Interviewer: How does a small helical binder grip a sheet where greasy side chains lie among charged and polar ones? That is the problem posed by this RHS repeat protein from Proteus.

The target sequence is MKWVCKRIKVHFTYDALGRITREQTGDDIVEFNYDELNNLSRLTLPQGDSLNWLYYGSGHATAINHLIDGRSQLITEFERDDLHREISRTQGALTQYRQYDKLGRTISTFSSRDKQHPLNGITLWRKWFYDPQDNLAPWKTPIEVG

The starting minibinder, 64 residues long, is GPLPLSPSERKPAMYRLLRRLARENASEEEVREAFEAFVREYGFSDPSEEAFQVFYSIYRVIRR

Predicted complex (target, then binder):
């Protein structure tokens, strides 16, 4: 076997299930940890901080956190309906809301910075229309939101 | 070339992509192009700006 270009080597370690648990590139080590349902639950970065995923059920993500020096900072929070489909996601002050038709196709999204009263601050409102025989009509996106 | 990825393999592969981009000091535009290509290839829902902003926030954590 020939190295592709240089002496940069990437070493991988796997668990008994064949899942990657460690990637080493030079002195940089990234570790991967999984929950018992085969969901990636933690990514440990070379500096020692980590990204952590929280789930419910079989693997429906509810949050992504950045853990550094024992402190957890929320990156993203998700809300899901009874079919476990994403109906909102929040990053910082901005929340995107998503609605579905009975076939599970997205029919609307909008964003808002007012989580208590989302309809007071709607931006980026998009709608999708589907005809009865096709899955997607032409996209309609509000061109001039403000 | 990339092999078909199971659902459990997609998330680790995506974060390995972000880590490679971080080592290359990729610009936001380059990260966006790579993310959109990755999402299209593996059958995620269409890439929204909000979804990209989540992954770009993670990229900035990884790159710092």

Designer: It has to cover nonpolar surface while giving buried polar groups a partner. All structures and binding changes here are computed from modelled interfaces, not measured.

Interviewer: What happens with Arg19 to Lys, in the binder's first helix?

Designer: Arg19 forms salt bridges with the target's Glu23 and Asp28 and rests against Val30. The edited design is predicted to bind more tightly and becomes the current lead. Lysine keeps the Glu23 bridge and hydrogen-bonds to target Thr25. The binder also shifts and sheds contacts elsewhere, so the cause is uncertain.

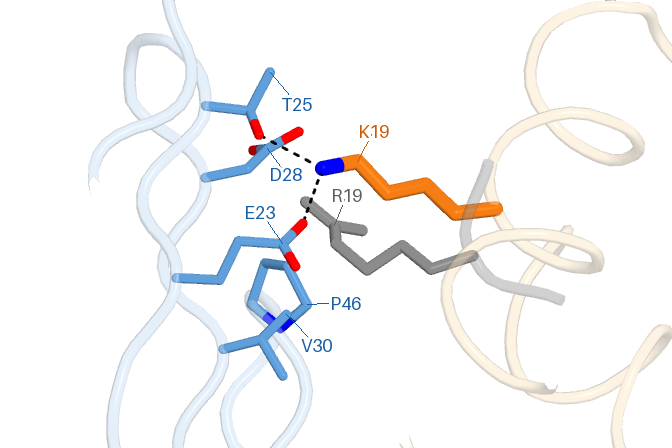
Arg19 to Lys, with the old side chain gray, the new one orange, and target residues including Glu23, Thr25 and Asp28 blue. Here and below, any dashes link polar atoms that lie close in one sampled model; some don't hold up in repeat predictions, and the text doesn't count them.

Interviewer: And Met14 to Leu, in the same helix?

Designer: Met14 only grazes the target's Trp53. The edit is expected to reduce affinity. Leucine finds no lasting partner, while binder Val54 gains contact with target Arg89. These small changes don't explain the loss.

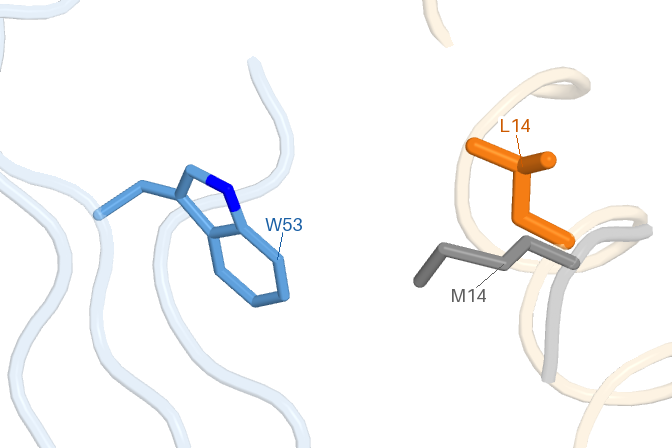
Met14 to Leu beside target Trp53.

Interviewer: Suppose Pro7 to His, Tyr15 to Glu, Ser45 to Met and Val54 to Tyr come together.

Designer: Pro7 has no stable contact, and loop residue Ser45 brushes target Lys140. Tyr15 lies on the target's Val30, Leu43 and Leu45. Val54, in the third helix, meets target Thr76 and makes a backbone hydrogen bond to Gln91. This design is predicted to bind far more weakly, with no reliable placement. Putting a charge on a nonpolar patch at position 15 is a plausible cause, but no edit is isolated.

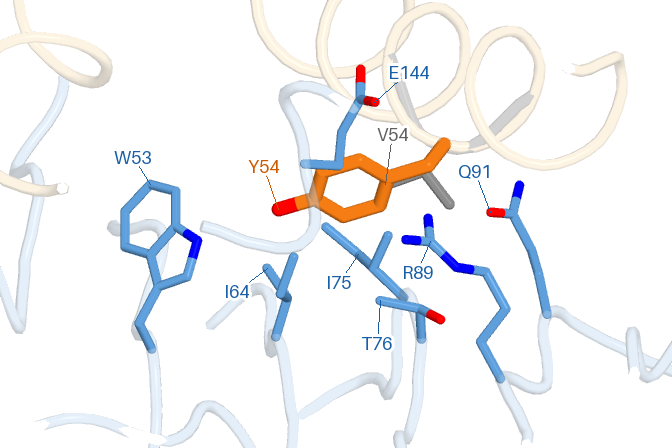
Val54 to Tyr, overlaid on the earlier pose, near target Ile64, Thr76 and Gln91.

Interviewer: What about Pro7 to Tyr alone?

Designer: That proline sits early in the first helix, without a target partner. Replacing it is expected to reduce affinity. Tyrosine reaches the target's Tyr56 and Arg80, but in a different binding arrangement, which may fit less well overall.

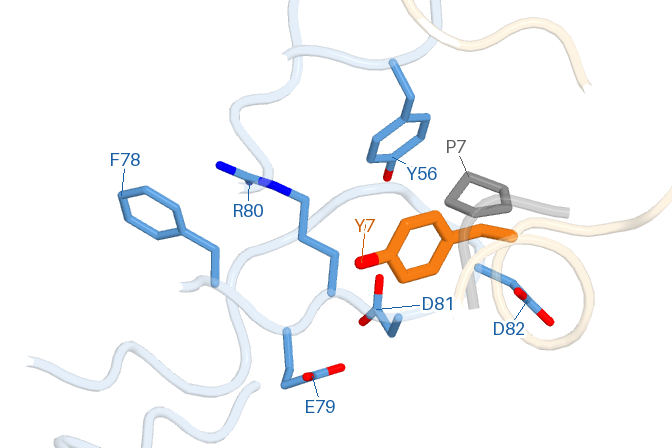
Pro7 to Tyr near target Tyr56 and Arg80, with the old binder overlaid on the new pose.

Interviewer: How does Lys11 to Asn fare?

Designer: Lys11, on the first helix, lies against the target's Leu40 and Trp53. The design is predicted to bind more weakly. Asparagine touches only Leu40, and binder Pro12 loses its contact there. Lysine's long hydrocarbon stem probably supplies a reach that asparagine lacks.

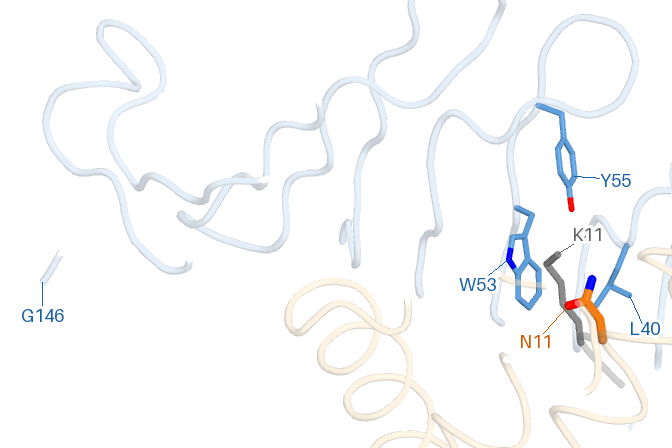
Lys11 to Asn with target Leu40 and Trp53.

Interviewer: And Ser57 to Leu, in the third helix?

Designer: Ser57 hydrogen-bonds to the target's Gln91. This edit is expected to reduce affinity sharply. No convincing bound arrangement emerges. Leucine removes the hydroxyl and adds bulk, and either could be responsible.

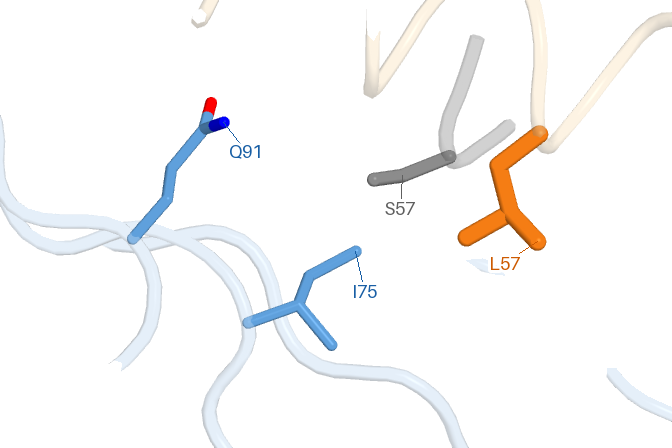
Ser57 to Leu beside target Ile75 and Gln91.

Interviewer: What does Gly43 to Trp do?

Designer: Gly43 sits in a loop and has no regular contact with the target. With tryptophan, the design is predicted to bind much more weakly, and its placement becomes uncertain. Contacts offer no explanation, though the loop may need backbone angles that favor glycine.

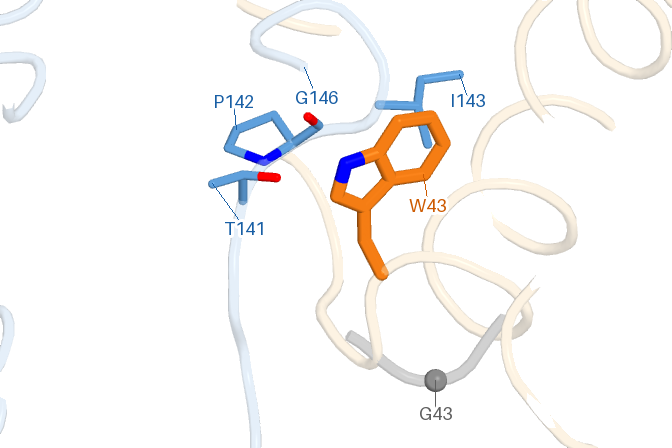
Gly43 to Trp, overlaid on the earlier pose, near target Thr141, Pro142 and Ile143.

Interviewer: Take Lys11 to Tyr, Lys19 to Asn, Asp46 to Phe and Phe55 to Gln as a set.

Designer: Lys11 covers target Leu40 and Trp53, and Lys19 engages target Glu23 and Thr25. The other two have no consistent partners. Together the edits are expected to reduce affinity greatly, leaving no dependable pose. Losing the salt bridge could matter, as could disturbing the binder's fold, but the effects can't be separated.

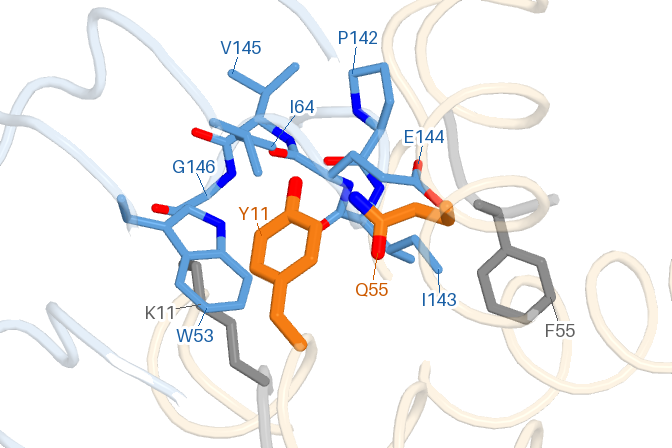
Lys11 to Tyr and Phe55 to Gln, overlaid on the earlier pose, with target residues including Trp53 and Ile64.

Interviewer: What about Pro12 to Val?

Designer: Pro12, in the first helix, touches the target's Ile20, Phe32 and Leu40. The valine design is predicted to bind far more tightly and takes over as the current lead. Valine keeps Ile20 and Phe32, while binder Ser8 now rests on target Leu40 and hydrogen-bonds to the backbone of Asn38 and Leu40. Valine has the backbone NH that proline lacks, so a more regular helix may be positioning Ser8 better.

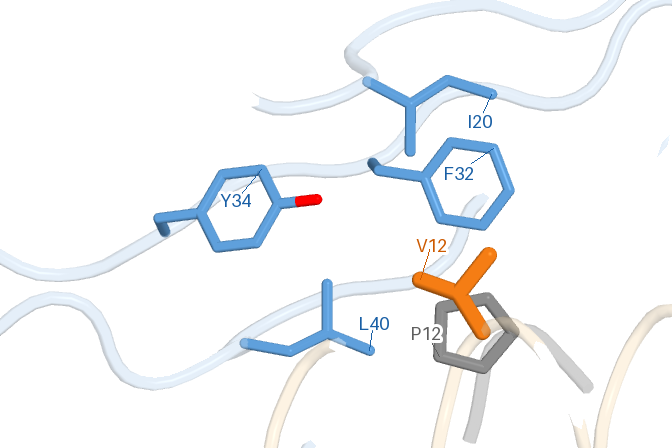
Pro12 to Val among target Ile20, Phe32, Tyr34 and Leu40.

Interviewer: And Asp46 to Ser, in the loop?

Designer: In the current lead, Asp46 forms a salt bridge with target Arg98. Predicted affinity is about the same, and the edit isn't kept. Serine makes no persistent contact, which suggests the bridge adds little, perhaps because water competes for both charges.

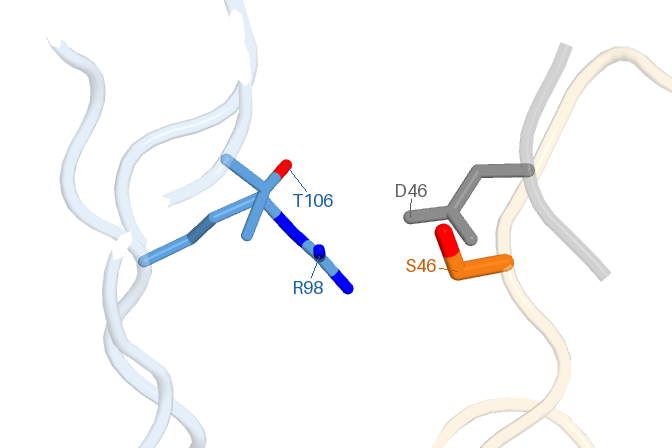
Asp46 to Ser near target Arg98 and Thr106.

Interviewer: How do Arg16 to Phe and Ser57 to Thr do together?

Designer: At this stage Arg16, on the first helix, pairs with target Glu23, and Ser57 only skims target Ile75 and Gln91. The pair is expected to enhance affinity, and both carry forward. Phe16 settles on the target's Phe12 and Ile20, while Thr57 touches Ile75 and hydrogen-bonds to Gln91. Target Glu23 gains contacts with binder Tyr15 and Lys19, although that lysine stops leaning on target Thr25. Both edits plausibly bury more nonpolar surface, and threonine, unlike leucine, retains a hydroxyl. Neither can be credited alone.

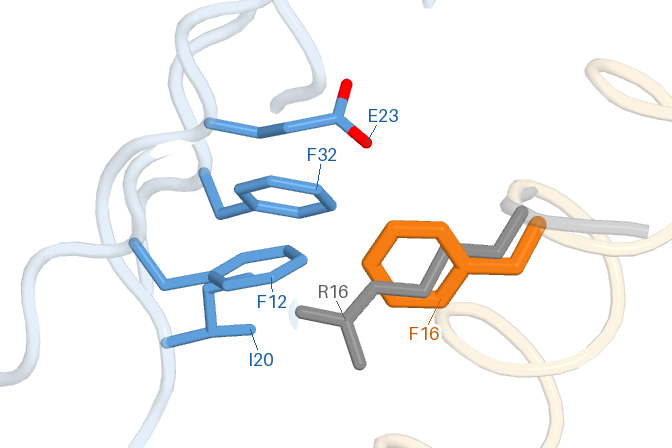
Arg16 to Phe with target Phe12, Ile20, Glu23 and Phe32.

Interviewer: What of Lys11 to Leu with Phe44 to Ile?

Designer: Lys11 still lies on target Leu40 and Trp53, and loop residue Phe44 has no firm contact. The design is predicted to bind about as tightly as the current lead, which stays. Leucine covers the same pair, Ile44 remains unengaged, and binder Ser8 loses its packing against Leu40. Position 11 apparently doesn't need a charge.

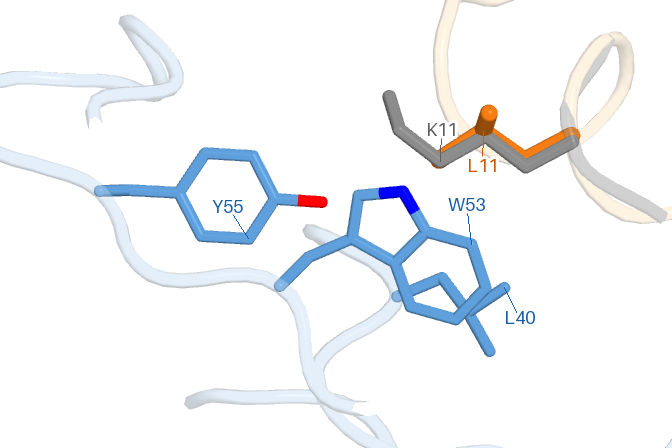
Lys11 to Leu beside target Leu40, Trp53 and Tyr55.

Interviewer: And Lys11 to Leu with Ser45 to Asp, Gln53 to Ser and Val61 to Ile?

Designer: Lys11 has those same partners, and Ser45 has none. On the third helix, Gln53 grazes target Gln91, and Val61 sits against target Leu51 and His66. This combination is predicted to bind more tightly, making it the current lead. Leu11 and Ile61 keep their predecessors' partners, and Ser53 hydrogen-bonds to Gln91. Asp45 bridges to target Arg89, though it lies near the like-charged Glu86. The new polar pairings may outweigh contacts lost by binder Ser8 and Arg64, but the gain belongs to the group.

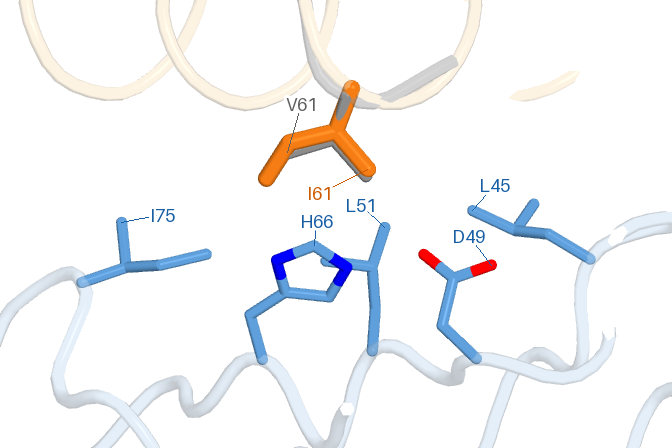
Val61 to Ile near target Leu51, His66 and Ile75.

Interviewer: What does Ser8 to Phe do?

Designer: Ser8, on the first helix, bonds to the target backbone at Asn38 and Leu40. Expected affinity is essentially unchanged, so serine stays. The ring lies against the target's Arg19, Tyr34 and Asn38, seemingly an even trade of hydrogen bonds for packing.

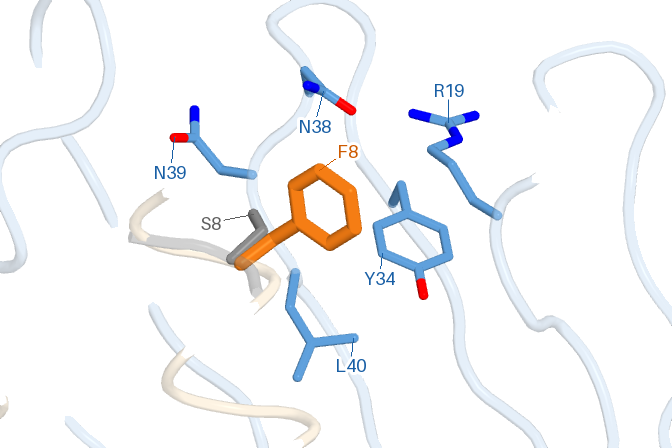
Ser8 to Phe with target Arg19, Tyr34 and Asn38.

Interviewer: And Ser8 to Val with Val54 to Leu?

Designer: Ser8 has those backbone bonds, and Val54 still meets target Thr76 and Gln91. The design is predicted to bind about equally well, and neither edit is kept. Val8 touches target Tyr34 and Leu40, and Leu54 adds target Ile64. Those gains may be offset by the missing serine bonds and by binder Val12 leaving target Ile20.

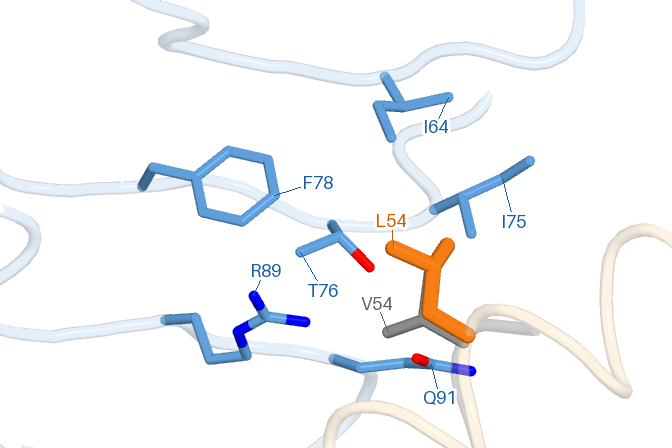
Val54 to Leu near target Ile64, Thr76 and Gln91.

Interviewer: How about Val54 to Arg?

Designer: Valine rests on target Thr76, with its backbone bond to Gln91. Arginine is expected to reduce affinity. It reaches target Ile64 but gives up both earlier contacts and approaches target Arg89, where repulsion is likely. Binder Ser48 also loses its hydrogen bond to target Gln96.

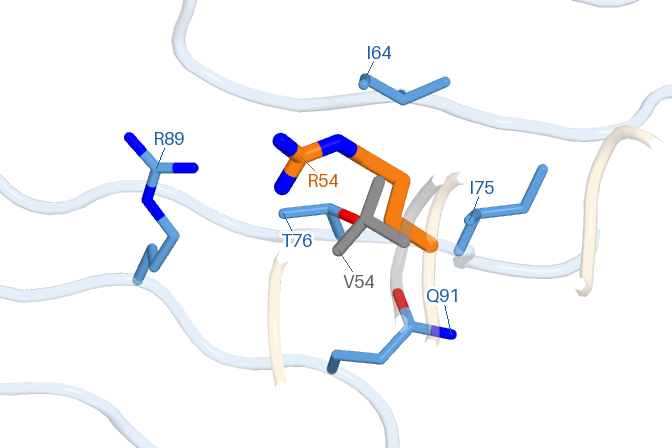
Val54 to Arg near target Ile64, Thr76 and Arg89.

Interviewer: Which design comes out best overall?

Designer: The one carrying Leu11, Val12, Phe16, Lys19, Asp45, Ser53, Thr57 and Ile61. It is predicted to bind far more tightly than the start, with a confidently modelled interface.

Its sequence is GPLPLSPSERLVAMYFLLKRLARENASEEEVREAFEAFVREYGFDDPSEEAFSVFYTIYRIIRR

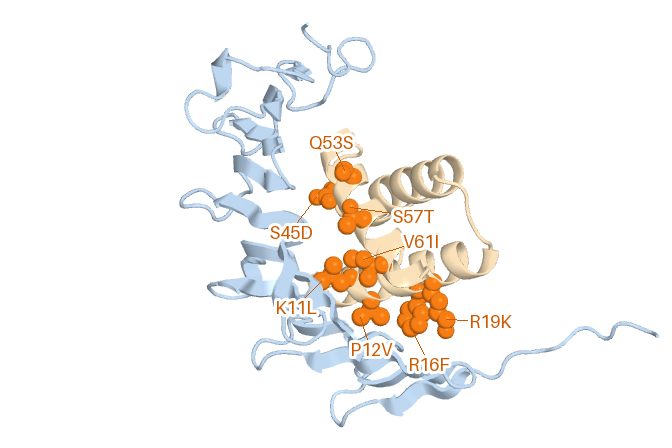
The final complex, with the target pale blue, the binder pale orange and side chains that differ from the start as orange spheres.

Interviewer: So what does this target want from a binder?

Designer: The predictions favor a largely nonpolar face on the first helix. That means enough hydrocarbon at 11 to span target Leu40 and Trp53, valine over proline at 12, and aromatic rings at 15 and 16. Beside them, Lys19 pairs with target Glu23, while position 8 accepts either hydrogen bonding or packing.

On the third helix, they favor aliphatic side chains at 54 and 61 and small hydroxyl-bearing ones at 53 and 57 for target Gln91, with Glu50 bonding to target Gln96 and Ser111. An acidic loop residue at 45 can meet target Arg89.

They argue against a short polar residue at 11, a positive charge at 54 and leucine at 57. They also disfavor tyrosine at 7, leucine at 14 and tryptophan at 43, so a position with little target contact isn't necessarily free to change.